# Mutations in a minibinder against a Rhodobacterales gene transfer agent protein

The target was a gene transfer agent protein from Rhodobacterales.

Target sequence: MEPRERPFLCAPGLKIEAQERLVALQFQQLQQQLARVEALIERLEKRLWLTVYGVLGAILAQAFQSFLSVAPG

Starting binder sequence: HNHMRAIKEATAKGWEKGFNSLIKEIEDAIKELKEILAKLIGLGLDSEDATAGKNKKKRLIIKGNGLKKFAKDMRAFVIKNILA

All structures and changes in binding described here were predicted computationally, and none was confirmed by measurement.

## D49K

Binder Asp49, in helix 2, lay against target Phe27 in the starting design, which served as the first template. Given D49K, predicted binding stayed about level, and the template was unchanged. Lys49 made no persistent target contact, suggesting that the aspartate had contributed little.

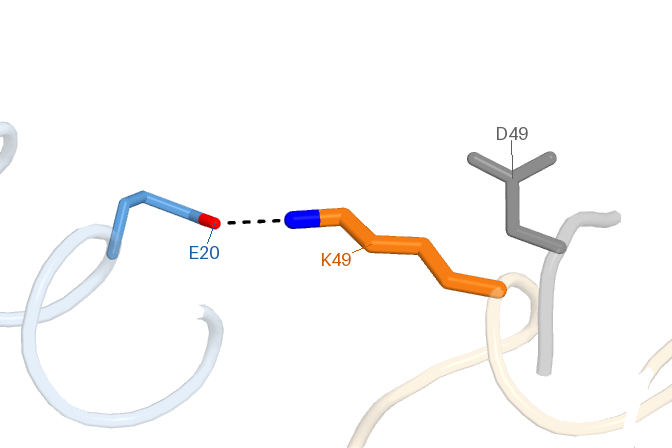
D49K near target Glu20, with the old binder overlaid on the new pose (old side chain gray, new side chain orange, target residues blue). The close-ups each come from a single predicted structure, whose polar contacts are dashed; the discussion ignores those that don't recur across predictions.

## L67F

Binder Leu67, in helix 2, rested against target Glu45. With L67F applied, binding was predicted to be reduced. The variant could not be placed reliably on the target, so crowding by the larger ring remained only a possible explanation.

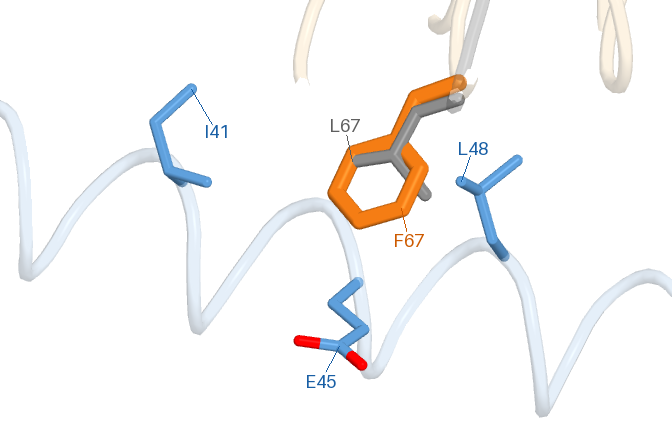
L67F with target Ile41, Glu45 and Leu48.

## E25W

Binder Glu25, in helix 1, touched target Leu44 and formed a salt bridge with target Arg47. The computed effect of E25W was to reduce binding. No dependable complex emerged, but tryptophan cannot pair with the arginine's charge, a plausible cause.

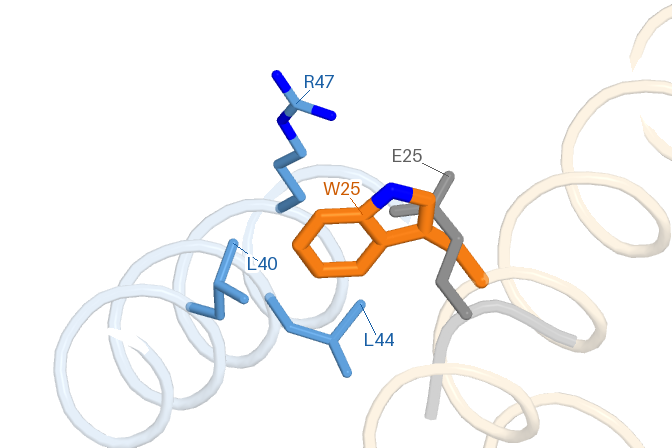
E25W with target Leu40, Leu44 and Arg47.

## G18I

Binder Gly18, in helix 1, had no lasting target contact. Under G18I, predicted affinity moved upward, and the variant became the template. Ile18 only grazed target Thr51, while binder Leu22 and Asp49 lost contact with target Leu44 and Phe27, respectively. These contacts hardly explained the gain; replacing a flexible glycine may have stabilized the helix.

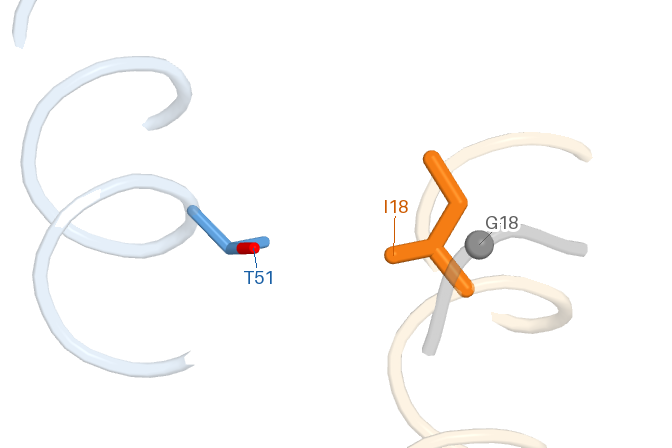
G18I beside target Thr51.

## V78K

Binder Val78, in helix 2, sat against target Val55. Given V78K, predicted binding dropped. The bound arrangement was uncertain, although a long, charged side chain probably suited this nonpolar spot poorly.

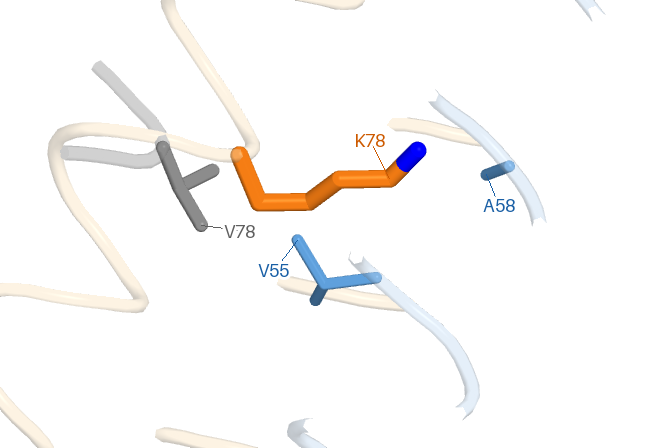
V78K with target Val55 and Ala58.

## I36V

Binder Ile36, in helix 1, contacted target Gln33. With I36V applied, modelled binding was roughly maintained, and the mutation was not kept. Val36 preserved the contact and binder Ala29 gained one with target Leu40, so isoleucine's extra methyl group appeared dispensable.

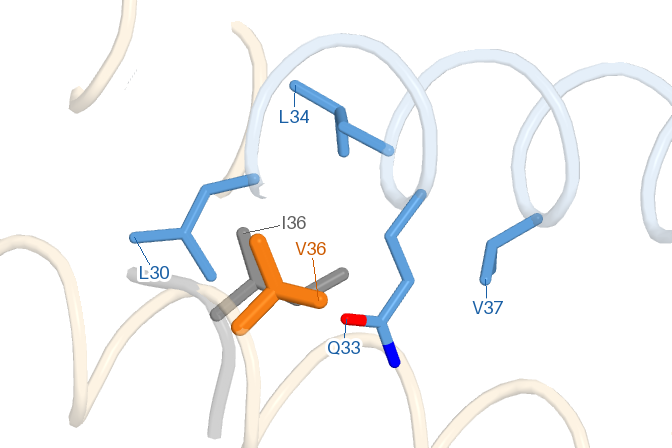
I36V among target Leu30, Gln33, Leu34 and Val37.

## W15K

Binder Trp15, in helix 1, covered target Thr51, Gly54 and Val55. The predicted effect of W15K was to weaken binding. No reliable binding mode was obtained. This template may have depended on the broad indole ring, which can lie over the shallow surface at a glycine.

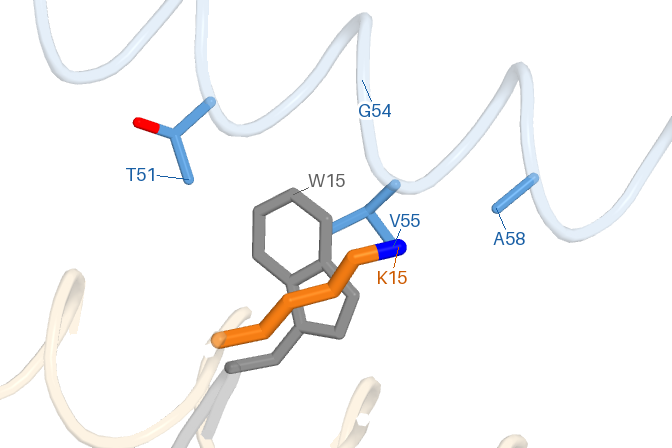
W15K with target Thr51, Gly54, Val55 and Ala58.

## L67Y

Binder Leu67, which adjoined target Glu45, was changed to tyrosine. Under L67Y, computed affinity moved downward. Tyr67 hydrogen-bonded to target Glu45 and leaned on both it and Leu48, while binder Ile36 and Met74 reached target Leu30 and Val55, respectively. The added contacts did not explain the decline, but together with L67F it suggested that an aromatic ring fitted poorly here.

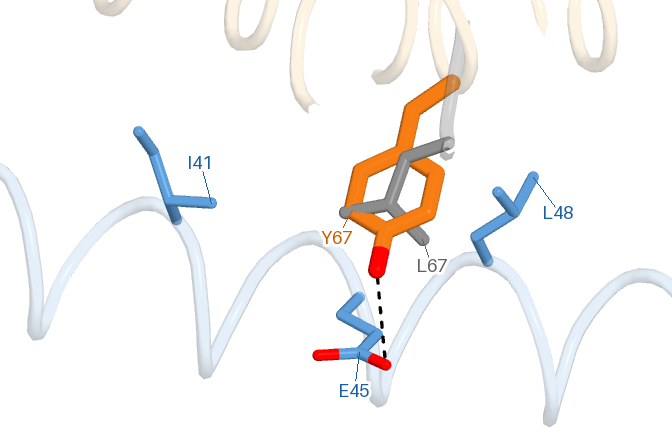
L67Y with target Ile41, Glu45 and Leu48.

## G53T

Binder Gly53, in helix 2, did not consistently touch the target. Given G53T, predicted binding rose, and the template became G18I+G53T. Thr53 lay against target Phe27 and hydrogen-bonded to target Gln31. Binder Ile18, Ile36 and Asp49 also settled against target Thr51, Leu30 and Phe27, respectively. Threonine probably suited this site by offering a methyl group to the ring and a hydroxyl to the amide.

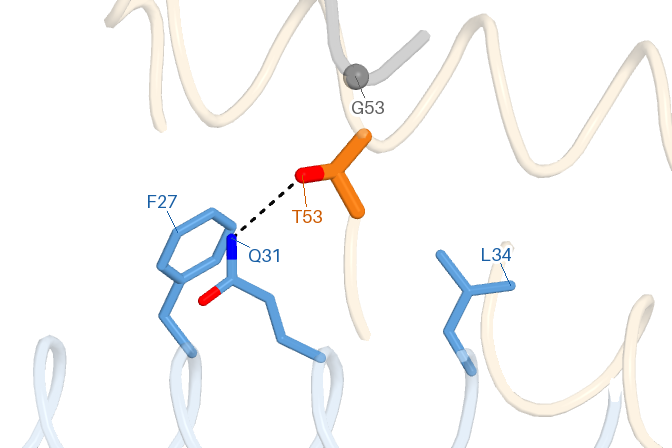
G53T with target Phe27, Gln31 and Leu34.

## E25W on the G18I+G53T template

Binder Glu25 still touched target Leu44 and paired with target Arg47. With E25W applied, binding was predicted to be greatly reduced. Trp25 kept the Leu44 contact but lost the salt bridge, and binder Ile18, Leu22 and Leu43 separated from target Thr51, Arg47 and Phe27, respectively. Declines on both templates suggested that hydrophobic bulk could not replace the charge pair.

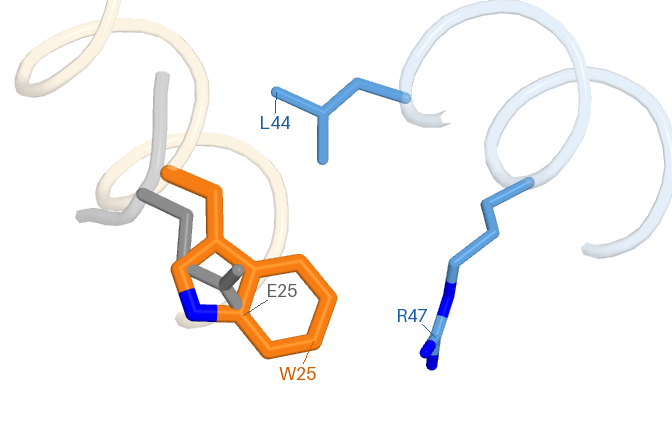
E25W beside target Leu44 and Arg47.

## A29W

Binder Ala29, in helix 1, abutted target Ile41. The computed effect of A29W was to reduce binding sharply. Trp29 reached target Val37 as well as Ile41, but binder Phe19 and Leu33 lost contact with target Leu48 and Ile41, respectively, and binder Thr53 lost its hydrogen bond to target Gln31. The large ring probably wedged the helices away from the target.

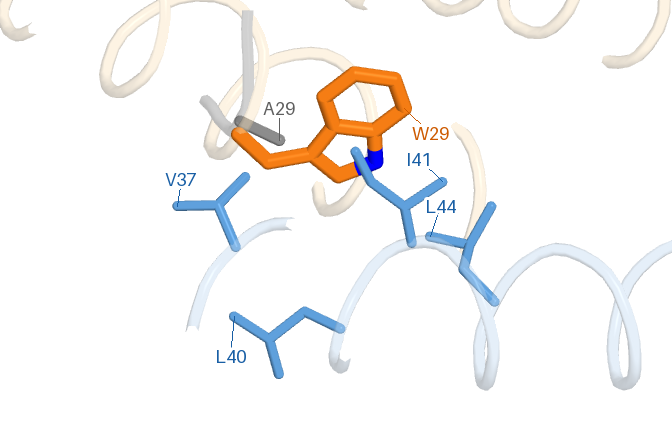
A29W among target Val37, Leu40, Ile41 and Leu44.

## V78A

Binder Val78, in contact with target Val55, was shortened to alanine. Under V78A, predicted affinity moved upward, and the mutation joined the template. Ala78 still touched Val55, binder Leu22 and Asn81 reached target Thr51 and Ile59, respectively, and binder Ile82 gained a backbone hydrogen bond to target Gln62. A small, uncharged, helix-favoring residue may have let the end of helix 2 sit closer.

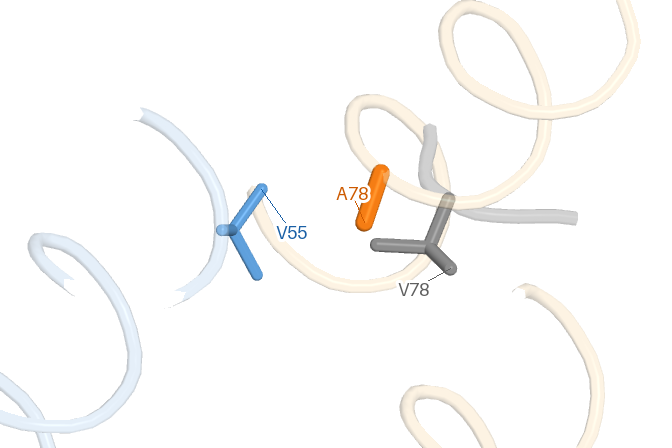
V78A beside target Val55.

## E32K

Binder Glu32, in helix 1, rested on target Val37. Given E32K, modelled binding stayed about level, and the template was retained. Lys32 made the same contact, although binder Ile82 lost its hydrogen bond to target Gln62. The sign of the charge here seemed unimportant.

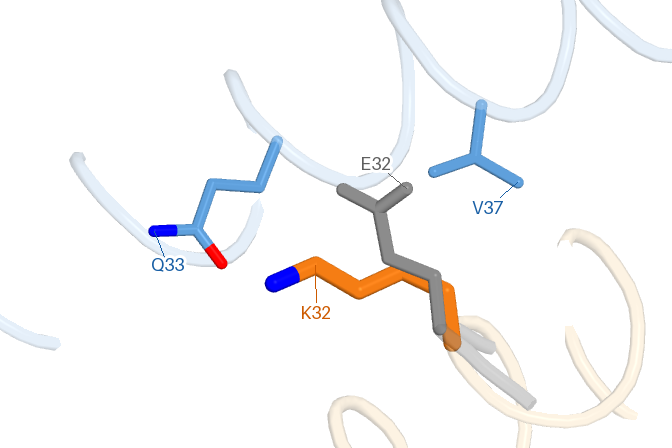
E32K with target Gln33 and Val37.

## E32D

Binder Glu32, against target Val37, was next shortened to aspartate. With E32D applied, predicted binding was essentially maintained, and the template stood. Asp32 only brushed Val37, suggesting that this contact carried little weight.

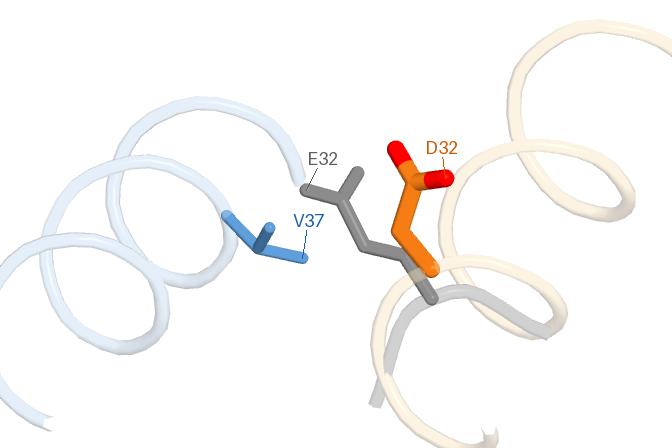
E32D beside target Val37.

## I82G

Binder Ile82, near the end of helix 2, formed a backbone hydrogen bond to target Gln62. The predicted effect of I82G was to weaken binding greatly. Gly82 kept that bond, binder Phe77 gained contact with target Val55, and binder Leu22 parted from target Thr51. These shifts did not account for so large a loss; glycine may have frayed the helix end.

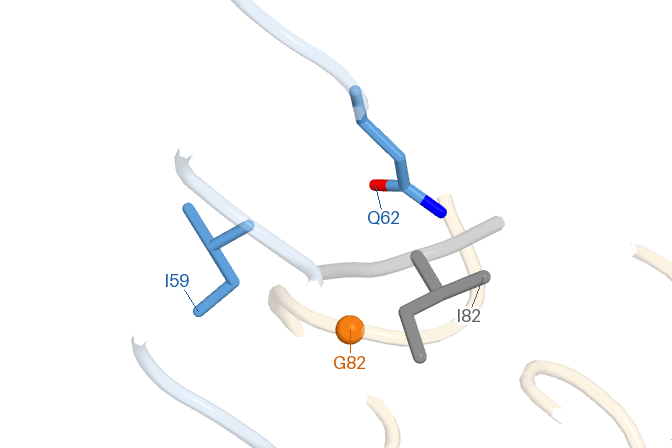
I82G with target Ile59 and Gln62.

## W15K on the G18I+G53T+V78A template

Binder Trp15 now spanned target Thr51, Gly54, Val55 and Ala58. Under W15K, computed affinity hardly moved, and the mutation was not adopted. Lys15 touched only Val55, which binder Phe77 also reached, while binder Leu22 and Lys56 lost contact with target Thr51 and Leu34, respectively. As the same mutation had been unfavorable earlier, G53T and V78A may have lessened the dependence on the indole.

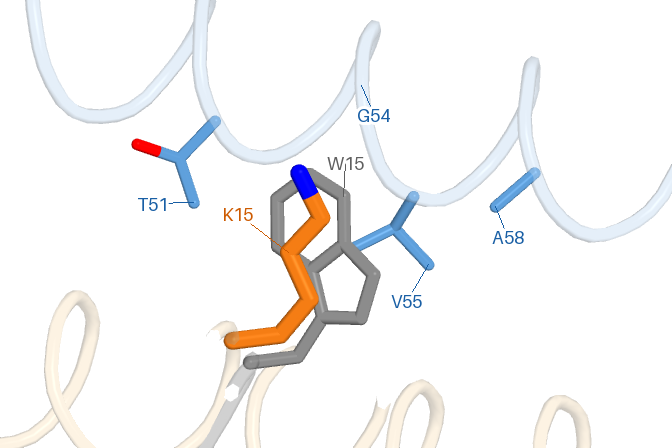
W15K among target Thr51, Gly54, Val55 and Ala58.

## L22H

Binder Leu22, in helix 1, contacted target Arg47, Leu48 and Thr51. Given L22H, predicted binding stayed roughly level, and leucine was retained. His22 kept these neighbors and added a hydrogen bond to Thr51, but binder Ile26 lost contact with target Leu44. That loss, or the cost of burying a polar ring, may have offset the new bond.

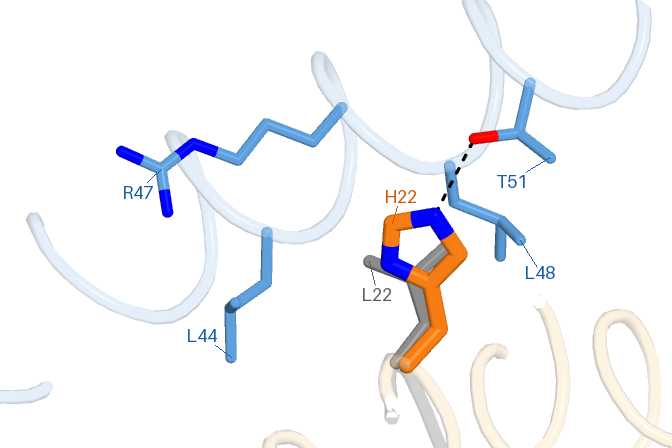
L22H with target Leu44, Arg47, Leu48 and Thr51.

## W15M

Binder Trp15, over target Thr51, Gly54, Val55 and Ala58, was changed to methionine. With W15M applied, binding was expected to be about the same, and the template was unchanged. Met15 still covered Gly54 and Val55; binder Phe77 gained target Val55, and binder Leu22 lost target Thr51. This again suggested that the template did not need the full ring.

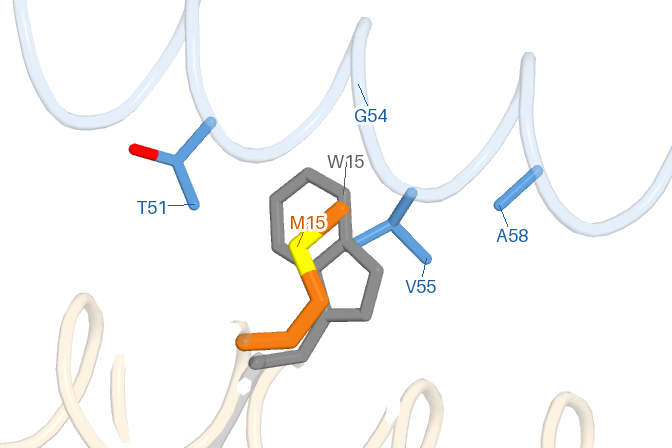
W15M with target Thr51, Gly54, Val55 and Ala58.

## K57T

Binder Lys57, in helix 2, lay against target Leu34. The computed effect of K57T was to boost binding, and the mutation was kept. Thr57 still touched Leu34, while binder Leu33 and Ile36 lost contact with target Ile41 and Leu30, respectively. The contacts left the gain unexplained, though a short, uncharged side chain may be easier to bury beside leucine.

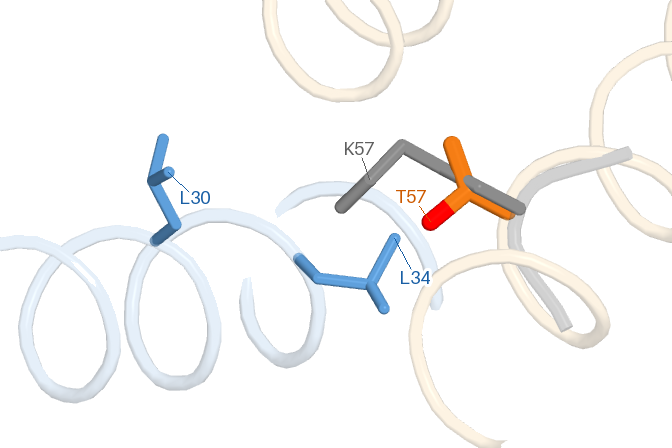
K57T with target Leu30 and Leu34.

## G18I+G53T+K57T+V78A

The best design overall combined the retained mutations and was predicted to bind far better than the starting design, through a confidently modelled interface.

Final binder sequence: HNHMRAIKEATAKGWEKIFNSLIKEIEDAIKELKEILAKLIGLGLDSEDATATKNKTKRLIIKGNGLKKFAKDMRAFAIKNILA

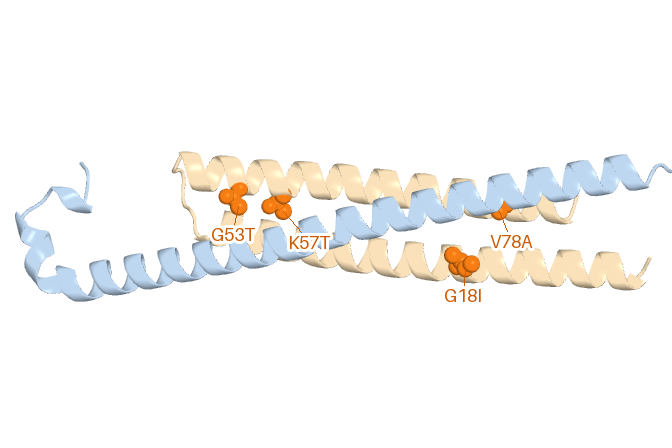
The final complex, with the target pale blue, the binder pale orange and the side chains of G18I+G53T+K57T+V78A as orange spheres.

The predictions favored two binder helices laid along a largely nonpolar helical stripe of the target, running from Val23 and Phe27 through Leu34 and Leu48 to Val55 and Ile59. Binder Phe19, Leu40, Leu45, Phe70 and Phe77 helped cover it, although they were not varied. Among the salt bridges, binder Glu25 with target Arg47 appeared important, whereas those from binder Lys56 and Lys63 to target Glu38 and Glu45 went untested.

On the binder, the predictions favored compact side chains at close approaches: alanine at 29 and 78, and threonine at 53, facing target Phe27 and Gln31, and at 57, facing target Leu34. They preferred leucine at binder position 67 and isoleucine at 18 and 82. Binder positions 22, 32 and 36 tolerated the mutations tried, as did 15 once G53T and V78A were present. The predictions disfavored aromatic bulk at 25, 29 and 67, lysine at 78, and glycine at the helical positions 18, 53 and 82. Added contacts alone did not reliably signal better predicted binding.